# Side-chain swaps in a minibinder against a Rhizobium DUF2147 protein

The target was a DUF2147 domain-containing protein from Rhizobium, possibly just one domain of it: MRNLGLRGGAVAALLSLSAGPLLAADLDGNWARGDGNAKVEIAPCGAQICATNTWIKPGSGSEKAGDKLVMRIDRTADGSYSGTAFDPQRNMTFKITVVVAEKKMTTKGCVAGGILCRAVNWSRID

The starting binder had 80 residues: DEEILKLFKPEVLEEMKEIVRKARREGLSRELLKEAVFSFLKMEYPDAPIVKSKDKEKIDRFLDILVDALEEQVEREDNQ

Predicted starting complex, target first:
């Protein structure tokens, strides 16, 4: 491990790998919703970030696997993001903030100038 | 006297009245208040026919009636 860090060619390759897309890498991956009814995959989707339902508990509601939430968010601090989200299933656009740690995430969605807000807790799936 | 309010559980009705109170304190327009109430209904009753309706005029008429009833009840409660 220490010997790999001393090679100049590896250093140059690592710099190439650190370009822009890694700024939101702490969100990428699979997450379970705290209510136990949904799992999502978060990944880049063009210039945006999508959370796509990978599993919905049968009989839990009107959500389906394959449903998407489309986020236009920017980093505001280490592990913090804010911007907008579009839910095409409900035809709802809302302000979203995301706070993420290695294994936990909290998403907060607000509408009508912050009059109505809801927060959701998520756990990373290994 | 407002029949529309009978459609909702007491705890849901109280939440909508609090949306109205907050909107009044912050000076929200009637259109923003209607948007907030409809957003709340989408969250609480995602499968309800009025929430899923494609008839925008039906939704708008429903929200006018609901918001009017909520405002009247808030006014009575807050000014007694």
């Amino acid at each position: 491990m220490r010997n790999l860090g001393l090679r100049g060619g590896a250093v140059a390759a690592l710099l190439s790998l650190s370009a822009g897309p890694l700024l939101a890498a702490d969100l990428d991956g699979n997450w379970a919703r705290g209510d136990g009814n949904a799992k999502v995959e978060i990944a880049p989707c063009g210039a945006q970030i999508c959370a796509t339902n990978t599993w919905i508990k049968p009989g839990s509601g009107s959500e389906k696997a394959g449903d998407k939430l489309v986020m236009r968010i920017d980093r505001t601090a280490d592990g913090s993001y804010s911007g907008t989200a579009f839910d095409p299933q409900r035809n709802m656009t809302f302000k979203i903030t995301v706070v993420v740690a290695e294994k936990k995430m909290t998403t907060k969605g607000c509408v009508a100038g912050g009059i109505l807000c809801r927060a959701v807790n998520w756990s990373r799936i290994d | 006297d407002e029949e529309i309010l009978k459609l909702f559980k007491p705890e849901v009705l109280e939440e909508m009245k609090e949306i109205v109170r907050k909107a009044r304190r912050e000076g929200l327009s009637r259109e923003l208040l209607k948007e907030a109430v409809f957003s709340f209904l989408k969250m609480e009753y995602p499968d309800a026919p009025i929430v899923k309706s494609k008839d925008k005029e039906k939704i708008d008429r429903f929200l006018d009636i609901l918001v009017d009833a909520l405002e009247e009840q808030v006014e009575r409660e807050d000014n007694q």

The target site comprised strand residues N91, M92, V111, I115, L116 and R118, along with loop residues S62, R90, A112, G113 and G114. The starting binder met it through helix 2, helix 3 and the loop between them.

All structures and outcomes here were computed, and none was tested experimentally. Each design was made from, and compared with, the best one so far, called the incumbent. Swaps always refer to the binder.

## 1. L28I, K42R, M43E

Binder L28 lay against target I115, K42 against M92, and M43 against M92 and L116. This form of the binder was predicted to grip less tightly, so the start remained the incumbent. No reliable pose emerged. A charge at 43 may have suited its nonpolar neighbours poorly, but the swaps were not separated.

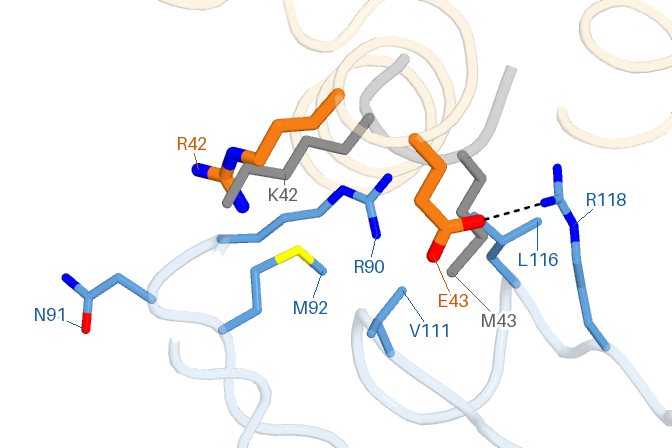
M43E and K42R near target R90, N91, M92, V111, L116 and R118, with old side chains gray, new ones orange and target residues blue. In every panel, a dashed line is a polar contact in that particular model; the text goes by what most predictions agree on, which may be fewer bonds.

## 2. K22H

K22, on helix 2, hydrogen-bonded to the backbone of target G114 and leaned on I115. The swap destabilized the modelled complex, leaving the binder's placement uncertain. Histidine probably lacked the reach to do lysine's job.

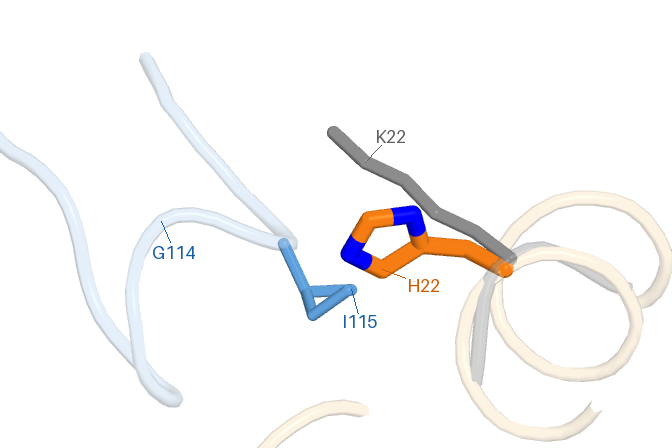
K22H, overlaid on the earlier pose, with target G114 and I115.

## 3. A36Y, D47Q

A36, on helix 3, grazed target A112, I115 and L116, while loop residue D47 brushed target S62. The pair appeared detrimental to predicted binding and gave no trustworthy pose. Tyrosine may have been too bulky for the alanine's space, though either swap could have contributed.

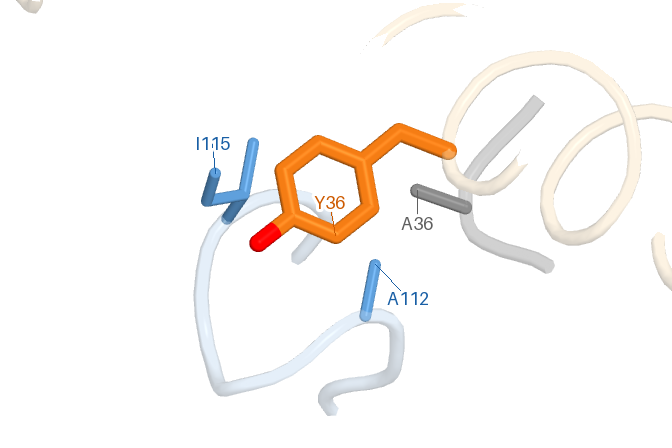
A36Y with target A112 and I115.

## 4. D47T

Here D47, with its marginal contact to target S62, changed alone. The D47T form was expected to hold about as tightly and was not kept. Threonine made no lasting target contact, suggesting a peripheral position.

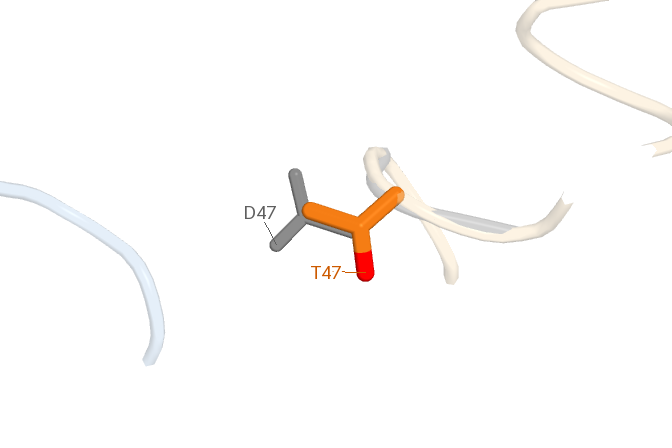
D47T, with the old binder overlaid on the new pose and no target residue near enough to draw.

## 5. A36T, F40Y, E44R

Along helix 3, A36 skimmed target A112, I115 and L116, F40 rested on L116, and E44 just reached R118. The swaps destabilized the computed complex, and no dependable pose remained. Hydroxyls beside nonpolar side chains, or an arginine facing target R118, could each have been responsible.

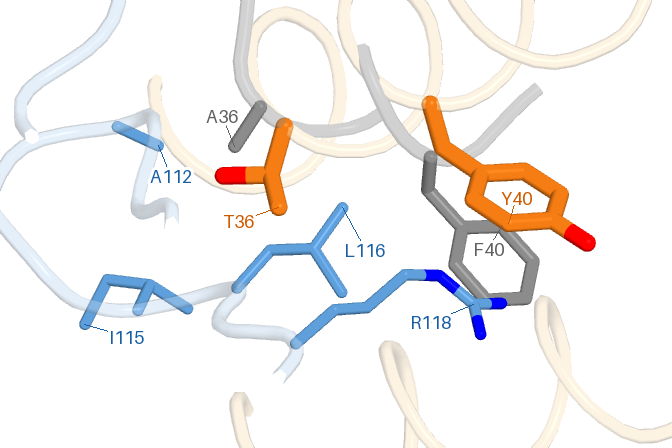
A36T and F40Y with target A112, I115, L116 and R118.

## 6. K22Y

Tyrosine replaced the lysine that bonded to the target's G114 backbone and touched I115. K22Y looked harmful to predicted binding, and the binder could not be placed with confidence. Together with K22H, this suggested that a rigid ring was a poor substitute for a flexible chain ending in an amine.

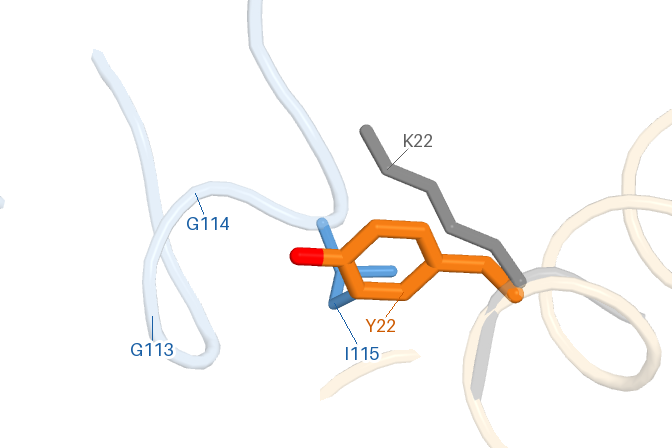
K22Y, overlaid on the earlier pose, with target G113, G114 and I115.

## 7. L28K

L28, in the loop before helix 3, sat against target I115. The L28K form was predicted to grip far more tightly and became the incumbent.

K28 kept the I115 contact and added a hydrogen bond to the backbone of target G113. Elsewhere, binder I19 settled onto target L116, and binder A36 onto I115. Lysine's carbon chain probably stood in for leucine while its amine reached a backbone carbonyl, anchoring the loop and helping to seat the neighbouring helices.

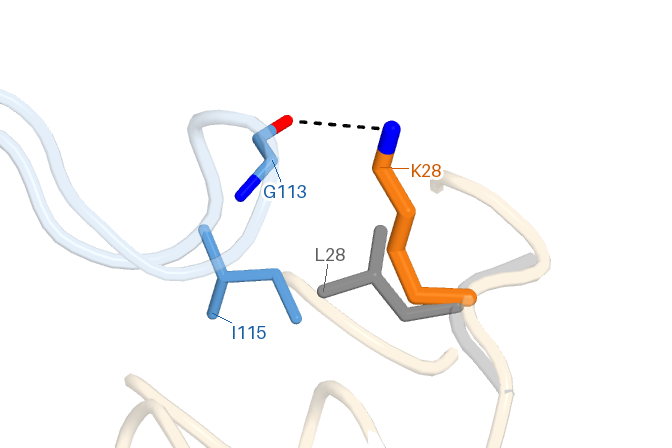
L28K with target G113 and I115, the old binder overlaid on the new pose.

## 8. K42R

In the new incumbent, K42 on helix 3 lay on target M92, hydrogen-bonded to the N91 backbone, and bonded through its own backbone to R90. The swap left the modelled complex about as stable, and lysine stayed. R42 retained only the M92 packing, hinting that this mattered more than the hydrogen bonds.

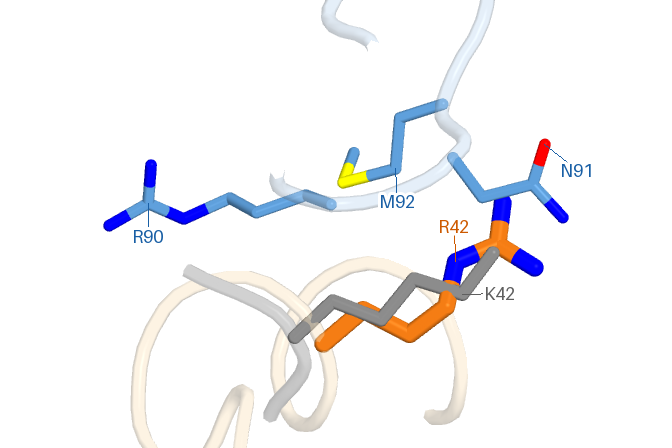
K42R with target R90, N91 and M92.

## 9. E15Y, E18Y, K28L

E15 and E18, on helix 2, had no persistent target contact, whereas K28 held target G113 and I115. The combination appeared severely detrimental to predicted binding, with no reliable pose. Undoing design 7 was the likeliest cause, although the tyrosines may have added to the damage.

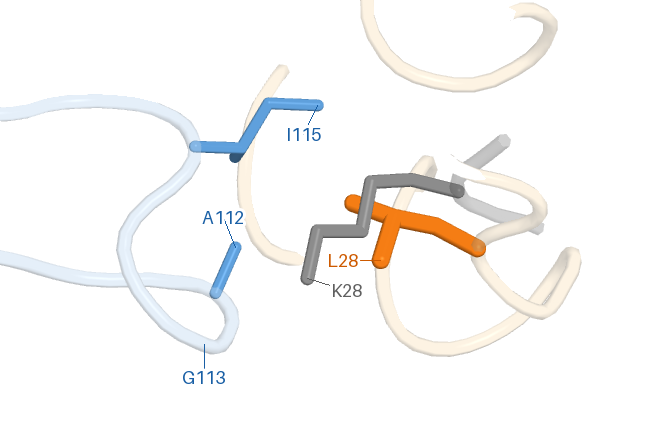
K28L with target A112, G113 and I115.

## 10. E15D, A36L

Binder E15 had no steady partner on the target, while A36 fitted against target I115. This form was predicted to hold far less tightly, and its position was unresolved. Leucine may have crowded a close approach between the proteins, which would fit the designs containing A36Y and A36T, but position 36 never changed alone.

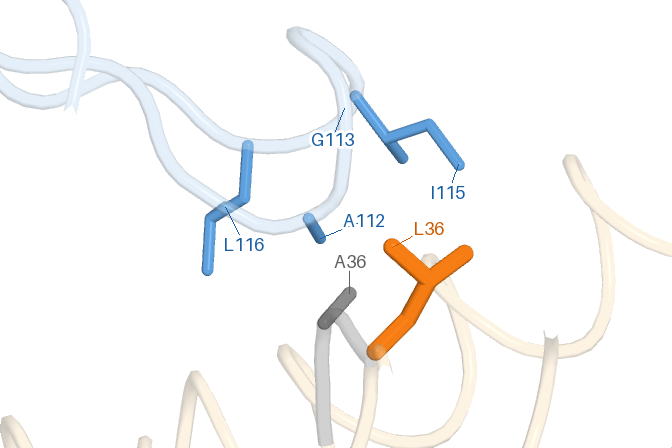
A36L with target A112, G113, I115 and L116.

## 11. E18W

E18, on helix 2, made no consistent contact with the target. The swap left the computed stability essentially unchanged and was not carried forward. W18 brushed target I115, and binder K22, E35 and K42 gained hydrogen bonds to the backbones of target I115, A112 and R90, respectively. The contacts did not explain why these additions brought no benefit.

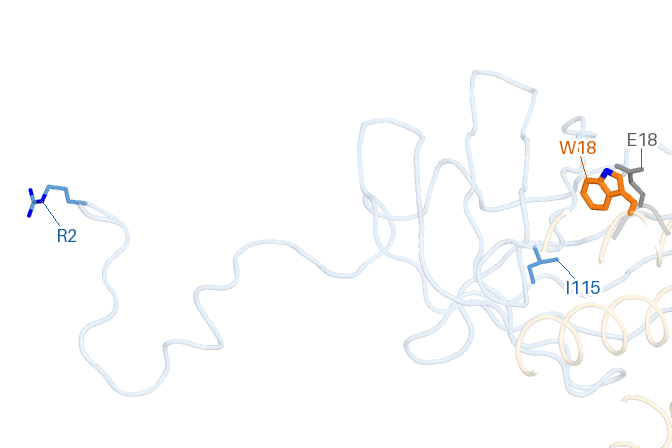
E18W with target R2 and I115.

## 12. E18Q, K28I, E35V

E18 lacked a regular target partner, K28 engaged target G113 and I115, and E35 on helix 3 rested on target A112. The set appeared very damaging to predicted binding. I28 still touched I115 but could not bond to G113, V35 only grazed A112, and Q18 remained unengaged. Losing the lysine's amine probably mattered, perhaps along with the thinner packing at 35.

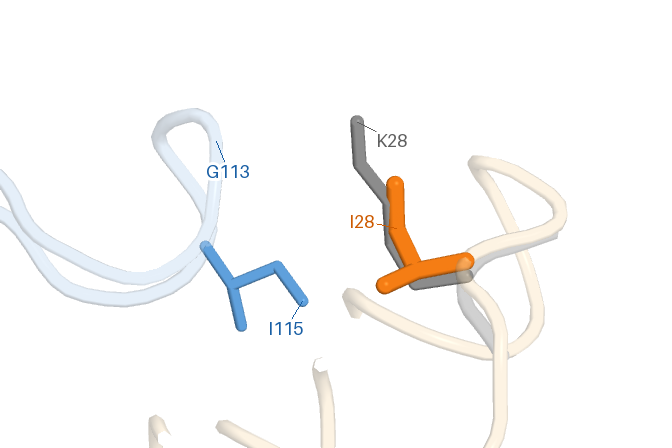
K28I with target G113 and I115.

## 13. I19M, F40L

I19, on helix 2, lay against target L116, which F40 on helix 3 now only skimmed. This form was predicted to grip more tightly and became the incumbent, carrying both swaps forward with K28.

M19 spanned target I115 and L116, and L40 packed against L116. Binder S39 lost its contact with target V111, and M43 its contact with L116. Better coverage of I115 and L116 plausibly outweighed those losses, though neither swap could be credited alone.

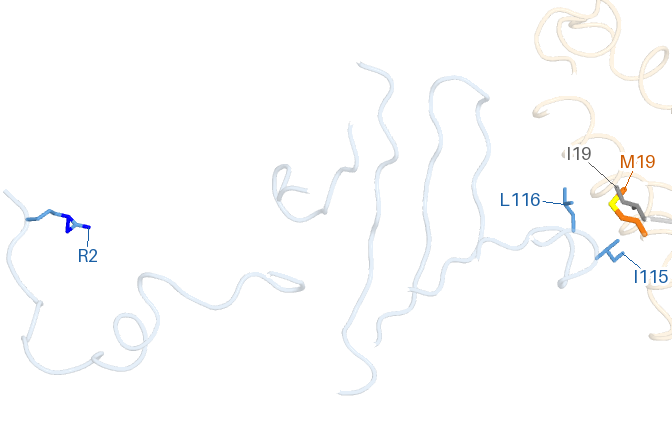
I19M with target R2, I115 and L116.

## 14. L40Y, K42H

L40 sat on target L116, while K42 bonded to the target's N91 backbone and lay along M92. The swaps greatly destabilized the modelled complex. Y40 still reached L116, but H42 merely brushed R90. Binder M19 also came off target L116, and binder M43 off M92. Histidine may have been too short where lysine and arginine both served, and tyrosine may have displaced its neighbours.

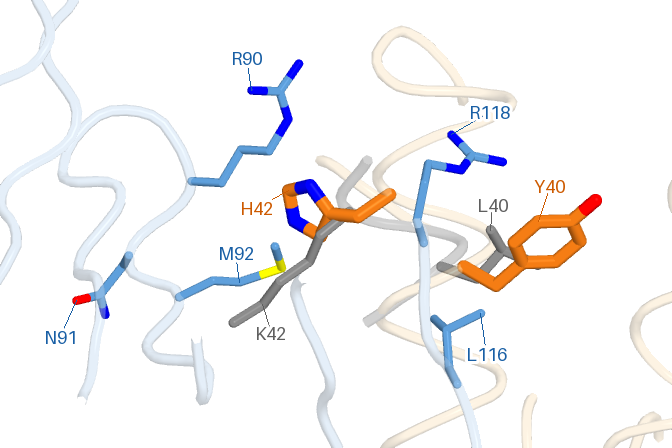
K42H and L40Y with target R90, N91, M92, L116 and R118.

## 15. L40M

This swap changed only the leucine resting on target L116. L40M appeared inconsequential for predicted binding, so leucine stayed. Methionine made the same contact, suggesting that either medium-sized nonpolar chain could fill the space.

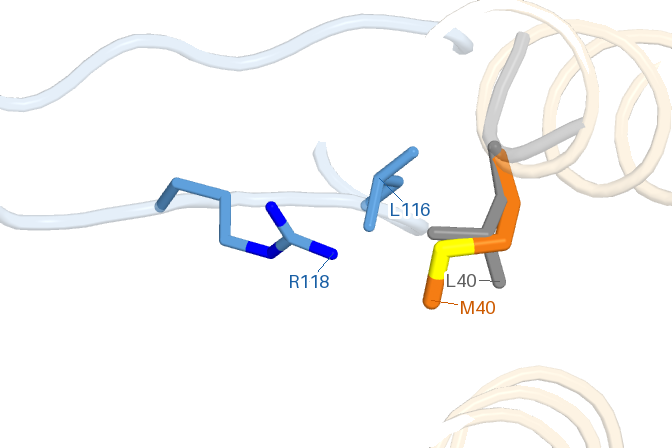
L40M with target L116 and R118.

## 16. M43E

In the incumbent, M43 on helix 3 packed against target M92 and R118. The M43E form was expected to grip far less tightly.

E43 formed a salt bridge with R118 but no longer covered M92. Binder K42 lost its hold on target N91 and M92, and binder K22 left I115. The charge pair apparently could not repay the loss of nonpolar packing and the wider disruption.

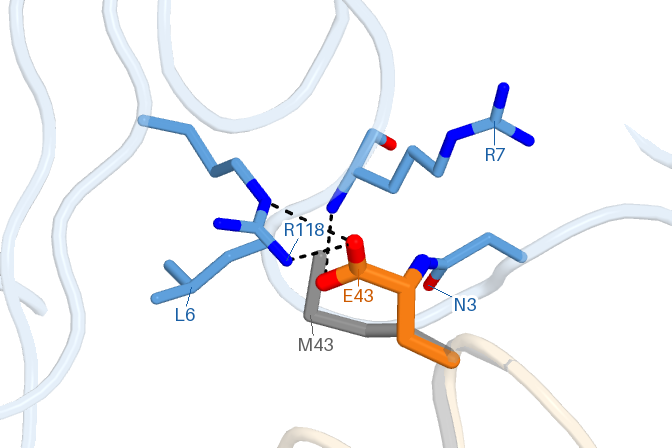
M43E with target N3, L6, R7 and R118, the old binder overlaid on the new pose.

## 17. K28L, E44H

K28 bonded to target G113 and touched I115, while E44 now formed a salt bridge with target R118. The pair strongly destabilized the computed complex.

L28 kept only the I115 contact, and H44 scarcely reached R118. Binder L32 left target A112, and K42 lost its bond to N91. Binder M43 traded target R118 for L116 and a bond from its own backbone to R90. Design 7 pointed to the missing lysine as a cause, though the lost salt bridge may also have counted.

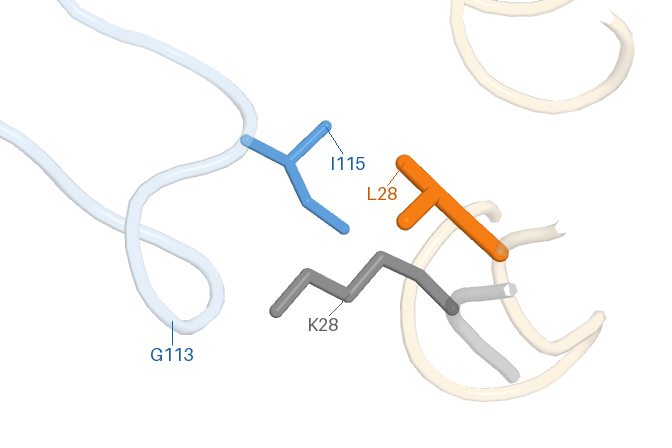
K28L with target G113 and I115.

## 18. M19F, M43I, E75A

M19 covered target I115 and L116, M43 touched target M92 and R118, and E75 on helix 4 had no stable target contact. The swaps appeared beneficial to predicted binding, and this design became the incumbent.

F19 still covered I115 and L116, I43 kept M92 but not R118, and A75 stayed out of the interface. Less flexible side chains may have packed at a lower entropic cost than the methionines, but the contacts alone did not explain the gain, and no swap was isolated.

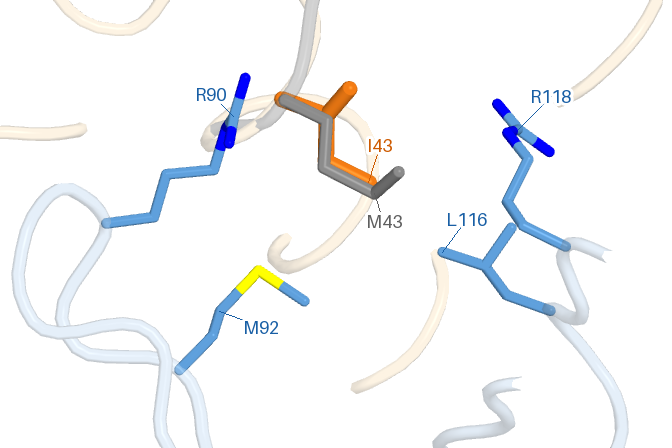
M43I with target R90, M92, L116 and R118.

## The best design and what this target wants

Design 18 was the best overall, with far better predicted binding than the start: DEEILKLFKPEVLEEMKEFVRKARREGKSRELLKEAVFSLLKIEYPDAPIVKSKDKEKIDRFLDILVDALEEQVAREDNQ

It differed from the start by I19F, L28K, F40L, M43I and E75A, and its interface was modelled with confidence.

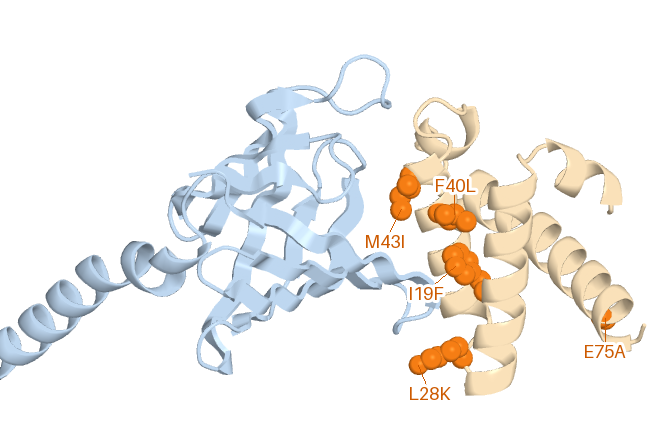
The final complex, with the target pale blue, the binder pale orange and side chains that differ from the start as orange spheres.

Most clearly, the predictions favored lysine at binder position 28, packing against target I115 while bonding to the G113 backbone. Around target I115 and L116 they favored methionine or phenylalanine at 19, leucine or methionine at 40, lysine at 22 and probably a small alanine at 36. Over target M92 they favored lysine or arginine at 42 and a nonpolar methionine or isoleucine at 43. Binder L32 and E35 against target A112, and a salt bridge from binder E15 to target R118, completed the final interface.

Single swaps argued against histidine or tyrosine at 22, leucine at 28 and glutamate at 43. Larger residues at 36, tyrosine at 40 and histidine at 42 also looked unfavorable, but were seen only in combinations. Overall, the predictions favored close nonpolar cover of target M92, I115 and L116, bordered by long side chains able to reach the target's backbone.